Side-chain substitutions in a nanobody against an Asgard DUF5752 family protein

The surface covered by the nanobody was a largely helical patch on a DUF5752 family protein from the Asgard group. It presented leucine, isoleucine and aromatic side chains, with polar and charged residues alongside them. All structures and binding outcomes described here were computed, and none was checked by experiment.

Target sequence: MNITTLKILSKIAKDKRNLKFSFISPKTKEILCTAATLEDLYKCILNLDPEIIKNHVTLDEESPEETRDLAFWVQYILADSDLSMKIYTVAKRFKDDAEKLKLELINLLFTRLLNISEISSIPE

Starting nanobody sequence: EVQLVESGGGLVQPGRSLTLSCAASGFTISGNLLGWYRQAPGKQRELVAAIFDEASVTADSVKGRFTISRDNAKNSIYLQMNSLRPEDTALYYCAAVDSAVRKGYWGQGTQVTVSS

In silico complex, binder last:
Amino acid sequence: MNITTLKILSKIAKDKRNLKFSFISPKTKEILCTAATLEDLYKCILNLDPEIIKNHVTLDEESPEETRDLAFWVQYILADSDLSMKIYTVAKRFKDDAEKLKLELINLLFTRLLNISEISSIPE
Amino acid sequence: EVQLVESGGGLVQPGRSLTLSCAASGFTISGNLLGWYRQAPGKQRELVAAIFDEASVTADSVKGRFTISRDNAKNSIYLQMNSLRPEDTALYYCAAVDSAVRKGYWGQGTQVTVSS
């Protein structure tokens, strides 16, 4: 675990009440949907405008504090590095197609919830 | 015991329609995440459509041709498949996530073969 990762986890740990992921309007900062679990996340994404979803999957890692980044939350809060990598890959691949991004994220999340891949399992 | 039982598959000619059904027992589909997946020979299983409450998505490859729906009274999930093409040939699976017990379930699958 590198020093950058430890600093990020320390910031998250200090804000214990905000271990949830929130989709917000980029303009008004209104909270549109909040997820505490992978299932909540899936329900949020299914009901949200694809452009809102696209705004929460950043490809720019220069400013971690600005990002309500989905892949980051999945990796460090849900501790699911495999799913996080797949989310990042999908976001990079479909950066110009918010509708397809939404579809592929739904596929990843539904598949994960169905417990199809044991490769991404972390020992309890 | 939870069961998902698919039916309605078969051999059809291109351009025809089929309706797949999935009867659920052992849990209530209302308020749960429901979907259809398919797997063609030699390919990975892929999402065809998913539904939760009033919201649904469909895969680009079947957009405008396939429609997912549900009937809470019959505890059943449906996939209407119109304008079928040879590339739709696959084993189709019903899938559900039961939020109450936080478990996912798959059906056994129903074969759809589209051939001239």
């Amino acid at each position: 675990m590198n020093i950058t990762t430890l600093k990020i986890l320390s910031k998250i740990a200090k804000d214990k009440r905000n271990l949830k992921f929130s989709f917000i309007s980029p303009k008004t900062k209104e909270i549109l949907c909040t997820a505490a679990t992978l299932e909540d996340l899936y329900k949020c994404i299914l009901n949200l405008d694809p452009e809102i979803i696209k705004n929460h999957v950043t490809l720019d890692e220069e400013s971690p504090e600005e990002t309500r980044d989905l892949a980051f939350w999945v990796q460090y809060i849900l501790a699911d590095s495999d799913l996080s990598m797949k989310i990042y890959t999908v976001a990079k691949r479909f950066k110009d197609d918010a509708e397809k991004l939404k579809l592929e994220l739904i596929n990843l999340l539904f598949t994960r919830l169905l417990n199809i891949s044991e490769i991404s399992s972390i020992p309890e | 015991e939870v069961q998902l039982v698919e039916s309605g598959g078969g051999l059809v000619q291109p351009g025809r329609s089929l309706t797949l059904s999935c009867a659920a027992s052992g849990f209530t589909i209302s308020g749960n995440l429901l979907g259809w997946y398919r797997q063609a020979p030699g390919k990975q299983r892929e999402l065809v459509a998913a539904i939760f409450d009033e919201a649904s998505v469909t895969a680009d490859s079947v957009k405008g041709r396939f429609t997912i729906s549900r009937d809470n009274a019959k505890n059943s999930i449906y996939l209407q498949m119109n304008s079928l093409r040879p590339e739709d040939t696959a084993l189709y699976y019903c899938a559900a996530v039961d939020s109450a017990v936080r478990k996912g379930y798959w059906g056994q699958g129903t074969q759809v073969t589209v051939s001239s």

Residues were numbered sequentially along each chain, without an antibody numbering scheme. In the starting model, binder residues Leu33, Tyr37, Leu47, Ala50, Ala95 and Val97 surrounded target Phe110, while Tyr37, Ala95, Val97 and Trp106 met target Leu114. The binder's second complementarity-determining region (CDR2) covered target Leu46 with Phe52, Ala55 and Val57. Each mutant was made from the template, meaning the best binder design up to that point.

The first mutant placed p.Phe52Trp and p.Gly104Val on the binder, and predicted binding went down relative to the template. Phe52 had rested against target Lys43 and Leu46, while Gly104 in CDR3 had only grazed target Leu113 and Leu114. The mutant could not be placed reliably on the target. Both substitutions added bulk, so crowding was plausible, but their effects could not be separated.

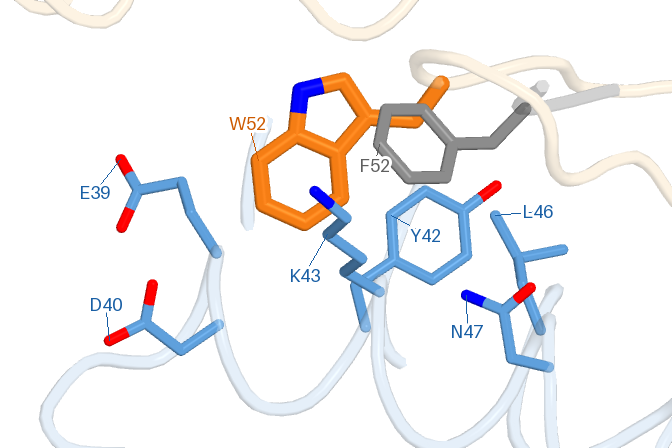
The p.Phe52Trp substitution, with the old side chain in gray, the new one in orange, and target residues including Tyr42, Lys43 and Leu46 in blue. Throughout, dashed lines are the polar contacts of just the one model drawn; a bond that most other predictions lack is treated as absent in the text.

The mutant carrying p.Ala55Leu and p.Gly104Met was predicted to underperform the template in binding the target. The methyl group of Ala55 had touched target Leu46, and Gly104 had lain at the margin of target Leu113 and Leu114. Longer hydrophobic side chains often suit leucine neighbors, but only where there is room for them, and here no dependable bound arrangement emerged.

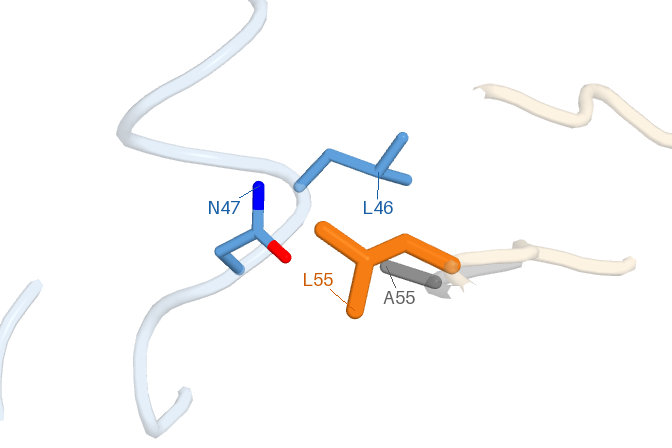
The p.Ala55Leu substitution near target Leu46 and Asn47, with the mutant laid onto the template's pose.

With p.Ala55Asp alone, modelled binding got worse. The position of the nanobody became uncertain, so no new contacts could be assigned. A likely explanation was that a carboxylate, which is costly to remove from water, made a poor replacement for a methyl group lying against target Leu46.

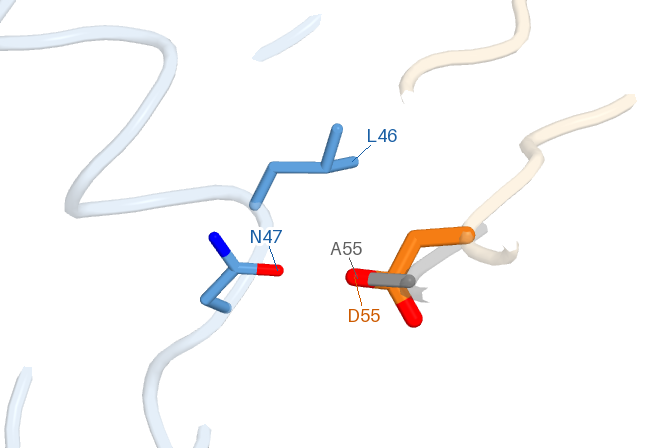
The p.Ala55Asp substitution beside target Leu46 and Asn47.

The effect of p.Val57Ile and p.Thr58Tyr on predicted binding, judged against the template, was an improvement. In CDR2, Ile57 kept the valine's contacts with target Leu46, Leu103 and Ile106 and also reached Lys102. Tyr58, like the threonine before it, scarcely met target Leu103, and binder Phe52 lost its contact with target Leu46. The extra carbon of isoleucine may have filled this nonpolar patch more completely, although neither substitution was tested alone. Both were carried into the new template.

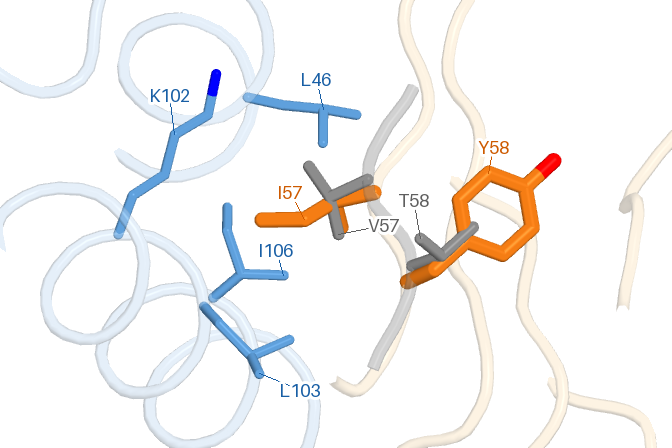
The p.Val57Ile and p.Thr58Tyr substitutions with target Leu46, Lys102, Leu103 and Ile106.

The substitution p.Tyr105Trp was predicted to be affinity-reducing. Either ring at this CDR3 position made only glancing contact with target Leu114. Elsewhere, however, binder framework residue Tyr37 lost its hydrogen bond to the backbone of target Thr111 and its packing against Leu114. The larger ring thus appeared to disturb the interface indirectly, and Tyr105 was kept.

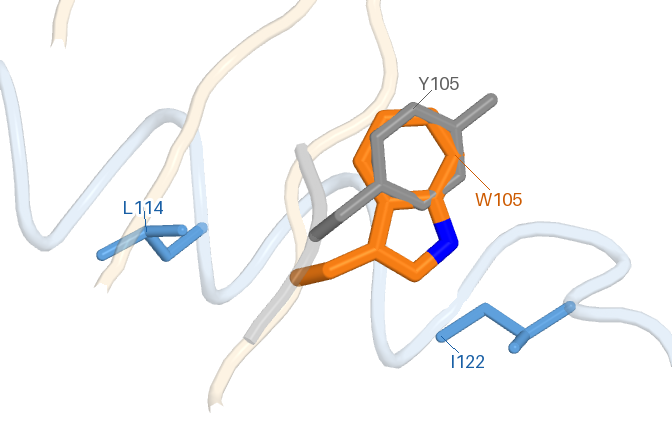
The p.Tyr105Trp substitution with target Leu114 and Ile122.

Swapped into the template, p.Ala50Val and p.Ala55Asn severely impaired computed binding. These CDR2 alanines had sat against target Phe110 and Leu46, respectively, and the mutant yielded no trustworthy complex. A branched valine might have crowded the phenyl ring, or a polar amide might have suited the leucine poorly.

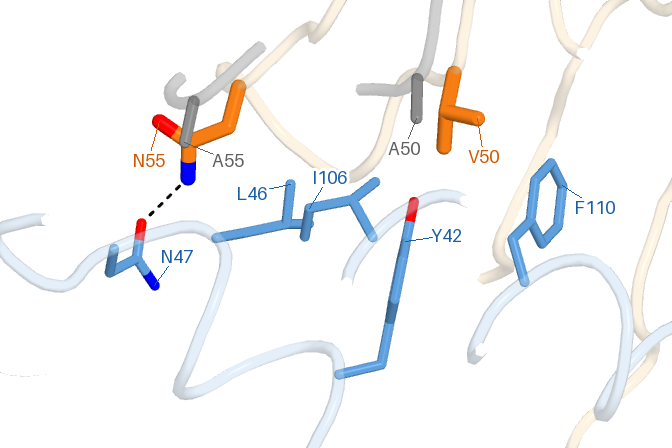
The p.Ala50Val and p.Ala55Asn substitutions among target residues including Leu46, Ile106 and Phe110.

With p.Phe52Gln on the binder, predicted binding rose sharply. Gln52 lay against target Lys43, as the phenylalanine had, and neighboring binder Asp53 gained a salt bridge to the same lysine. A salt bridge between binder Lys63 and target Glu99 was lost. A flexible, polar glutamine probably accommodated the lysine and its new partner better than an aromatic ring did, a reading consistent with the earlier tryptophan mutant. This design became the template.

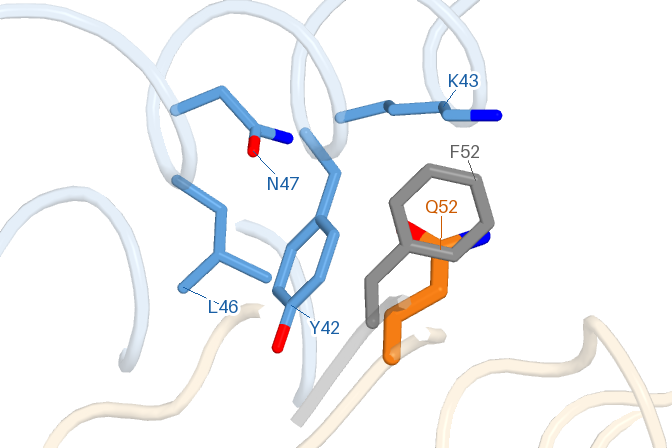
The p.Phe52Gln substitution with target Tyr42, Lys43, Leu46 and Asn47.

The mutant carrying p.Leu33Tyr and p.Ser99Leu fell far short of the template in modelled binding. Leu33 in CDR1 had contacted target Tyr42 and Phe110, and Ser99 in CDR3 had formed a hydrogen bond with target Glu39. No binding geometry could be established for the mutant. Leucine lacked the hydroxyl that suited the glutamate, while tyrosine brought a larger, polar-tipped ring to an aromatic site, and either change could have been responsible.

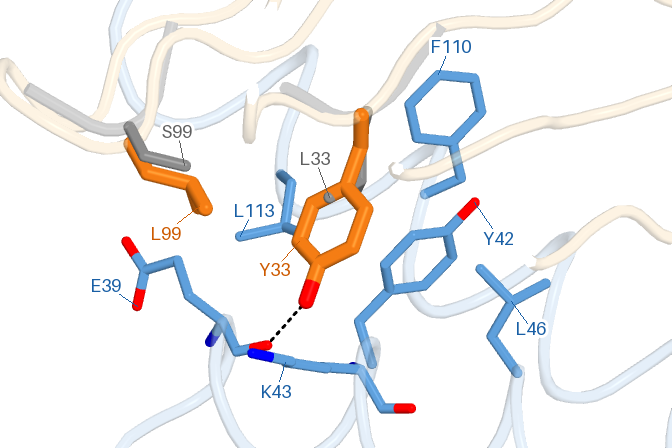
The p.Leu33Tyr and p.Ser99Leu substitutions with target residues including Glu39, Tyr42 and Phe110.

When it came to p.Ser99Thr, predicted binding got better. The serine's hydrogen bond to target Glu39 gave way to packing by the threonine, and binder Arg102 also came to rest against Glu39. The salt bridge from binder Asp53 to target Lys43 disappeared, so a closer fit around the glutamate apparently outweighed the lost polar contacts. Thr99 joined the template.

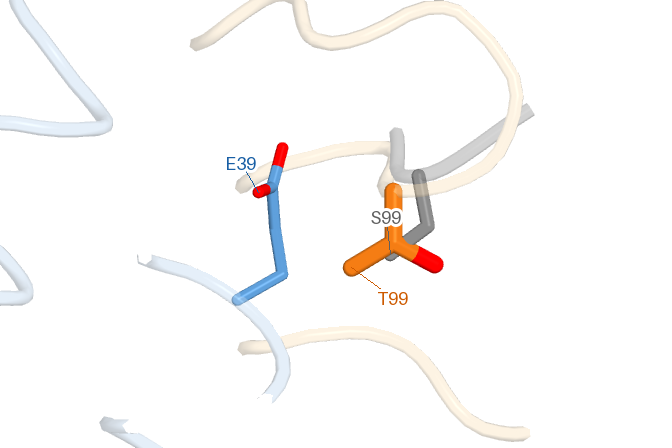
The p.Ser99Thr substitution beside target Glu39.

The effect of p.Leu34Met and p.Ala96Met on computed binding was a large reduction. Position 34 in CDR1 only brushed target Phe110, both before and after. Position 96 in CDR3 had been marginally in touch with target Phe110 and Leu114, and remained so with Leu114 only. These small differences did not explain the result. Such positions commonly point into a nanobody's core, so altered internal packing was one possibility.

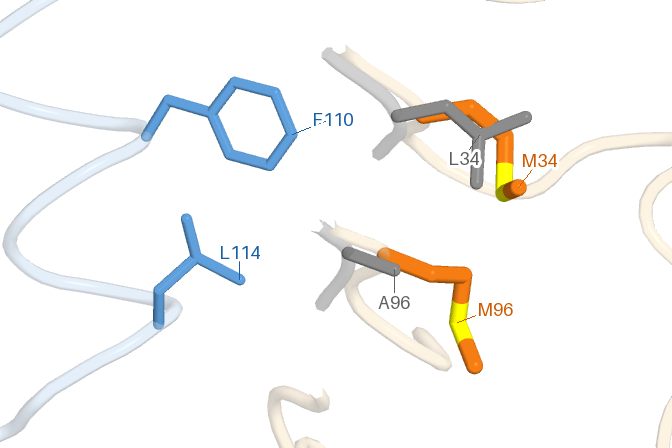
The p.Ala96Met and p.Leu34Met substitutions with target Phe110 and Leu114.

The pair p.Ala55Asp and p.Ala96Thr was predicted to be strongly affinity-reducing. Ala55 had contacted target Leu46, whereas Ala96 had hardly reached target Phe110 and Leu114, and the mutant found no well-defined place on the target. Aspartate at position 55 had already been unfavorable in an earlier template, but the share due to threonine remained unknown.

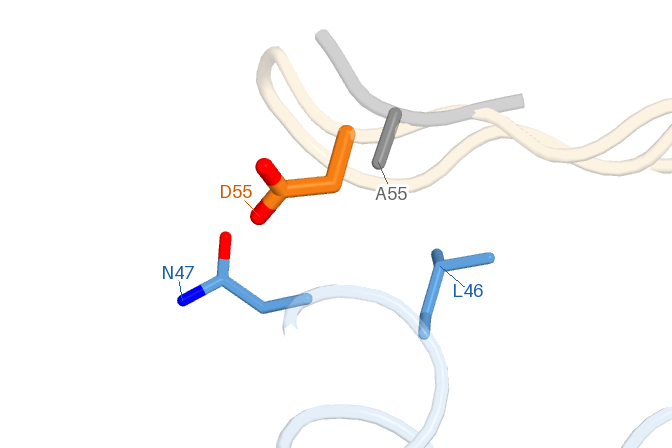
The p.Ala55Asp substitution with target Leu46 and Asn47.

Introduced into the template, p.Ala55Ile and p.Ile57Tyr greatly impaired expected binding. Ile55 still touched target Leu46. Tyr57 gave up that leucine, kept target Lys102, Leu103 and Ile106, and formed hydrogen bonds to the backbone of target Glu99 and Leu103. Binder Asp53 also regained its salt bridge with target Lys43. The added polar contacts were therefore a poor guide to the outcome. Reduced coverage of Leu46 or excess bulk in CDR2 may have cost more than they returned.

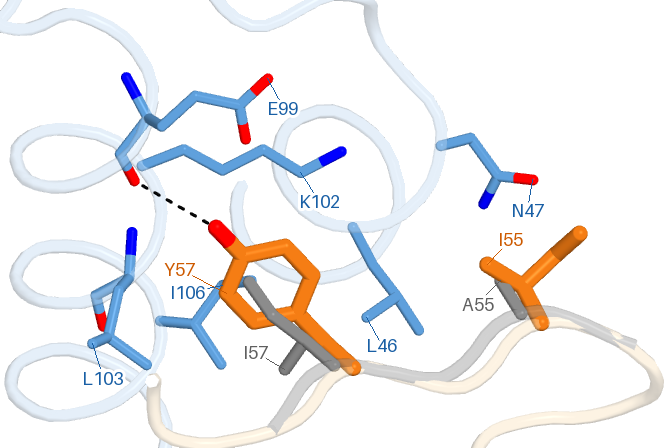
The p.Ile57Tyr and p.Ala55Ile substitutions with target residues including Leu46, Glu99, Leu103 and Ile106.

With p.Ala95Tyr on the binder, predicted binding dropped steeply. Ala95, at the base of CDR3, had sat directly against target Leu114, which was also flanked by binder Tyr37, Val97 and Trp106. The mutant gave no reliable complex, most likely because a phenolic ring could not fit the space occupied by a methyl group.

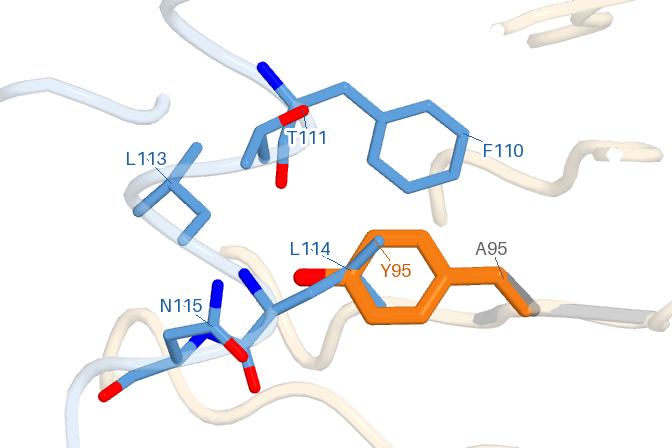
The p.Ala95Tyr substitution near target Phe110, Thr111 and Leu114, with the mutant laid onto the template's pose.

The mutant carrying p.Leu33Phe roughly matched the template in predicted binding. Phe33 preserved the leucine's contacts with target Tyr42 and Phe110 and extended to Glu39, Lys43 and Leu113. An aromatic ring evidently could fit here, but touching more of the surface brought no clear benefit, and Leu33 was retained.

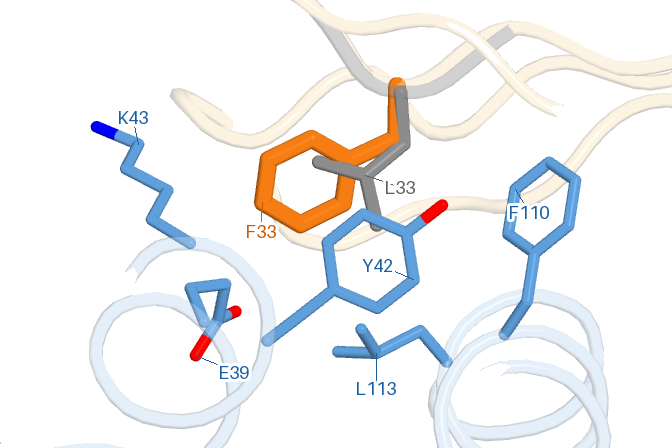
The p.Leu33Phe substitution with target Glu39, Tyr42, Lys43, Phe110 and Leu113.

In the case of p.Asp53Asn and p.Ile57Trp, modelled binding got much worse. Asp53 had made little contact with target Lys43 in this template, while Ile57 had nestled among target Leu46, Lys102, Leu103 and Ile106. The bound orientation of the mutant was unresolved. An oversized indole at position 57 would agree with the result for the Tyr57 mutant, but loss of the negative charge near Lys43 could also have mattered.

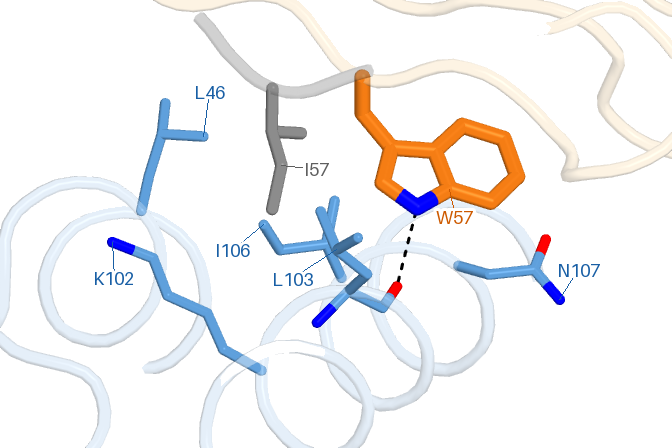
The p.Ile57Trp substitution with target Leu46, Lys102, Leu103, Ile106 and Asn107.

Judged against the template, the effect of p.Gly104Glu on predicted binding was a large reduction. The glycine had only skimmed target Leu113 and Leu114, yet replacing it left no credible model of the complex. Glutamate introduced both bulk and charge near these leucines, and this mutant could not distinguish between the two.

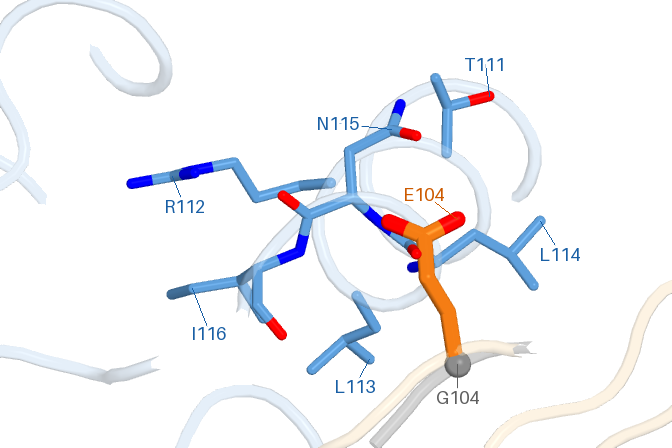
The p.Gly104Glu substitution near target Arg112, Leu113 and Leu114, with the mutant laid onto the template's pose.

The substitution p.Gly104Ile was computed to be strongly affinity-reducing. A hydrophobic side chain near target Leu113 and Leu114 also left the nanobody without a convincing placement, so charge alone could not account for the sensitivity of this position. Together with the valine, methionine and glutamate mutants, this suggested that CDR3 needed either the small size of glycine or its backbone freedom.

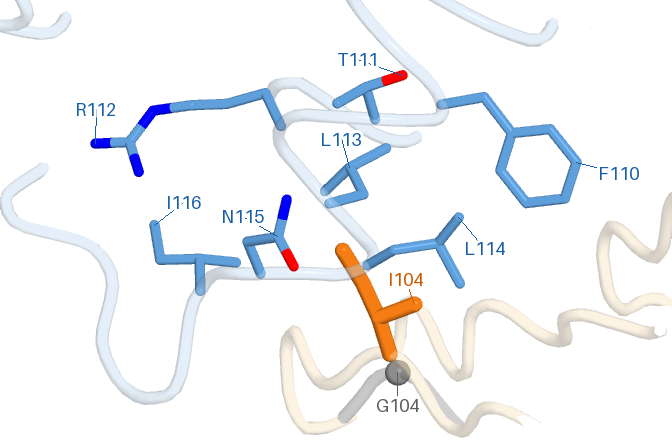
The p.Gly104Ile substitution near target Phe110, Leu113 and Leu114, with the mutant laid onto the template's pose.

The best design overall combined p.Phe52Gln, p.Val57Ile, p.Thr58Tyr and p.Ser99Thr. It was predicted to bind far better than the starting nanobody, and its interface was modelled with confidence.

Final nanobody sequence: EVQLVESGGGLVQPGRSLTLSCAASGFTISGNLLGWYRQAPGKQRELVAAIQDEASIYADSVKGRFTISRDNAKNSIYLQMNSLRPEDTALYYCAAVDTAVRKGYWGQGTQVTVSS

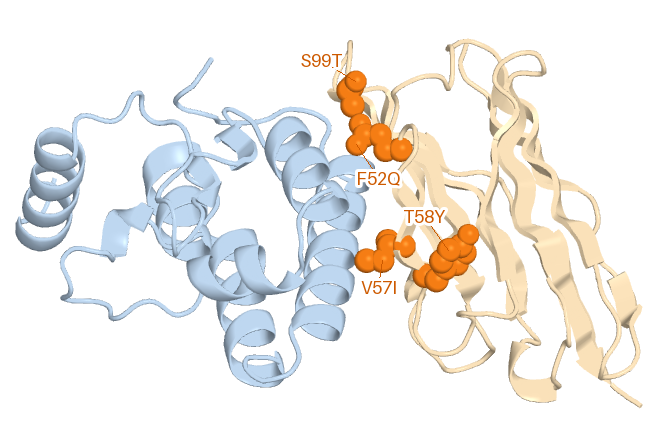
The whole final complex, with the target in pale blue, the binder in pale orange, and the side chains that differ from the start as orange spheres.

The predictions favored a binder that fitted closely around target Phe110, Leu114 and Leu46. Binder Leu33, Tyr37, Leu47, Val97 and Trp106 supplied the larger hydrophobic surfaces, with Tyr37 also hydrogen bonding to target Thr111, and phenylalanine was tolerated at position 33. Small alanines at positions 50, 55 and 95 completed the fit. At position 57 the preferred design had a medium-sized aliphatic residue, isoleucine, which had entered together with Tyr58.

Around this center, the predictions favored polar binder residues opposite the target's charges: glutamine at position 52 against Lys43, and threonine at position 99 against Glu39. The final model also held salt bridges from binder Asp60 to target Lys100 and from binder Arg102 to target Glu39 and Glu124, although no substitution tested them. The clearest changes to avoid were a negative charge at position 55, a large ring at 95, tryptophan at 105 and replacement of Gly104. Added bulk at positions 50, 55 and 96 and aromatic rings at 57 also appeared unfavorable, on the weaker evidence of paired substitutions.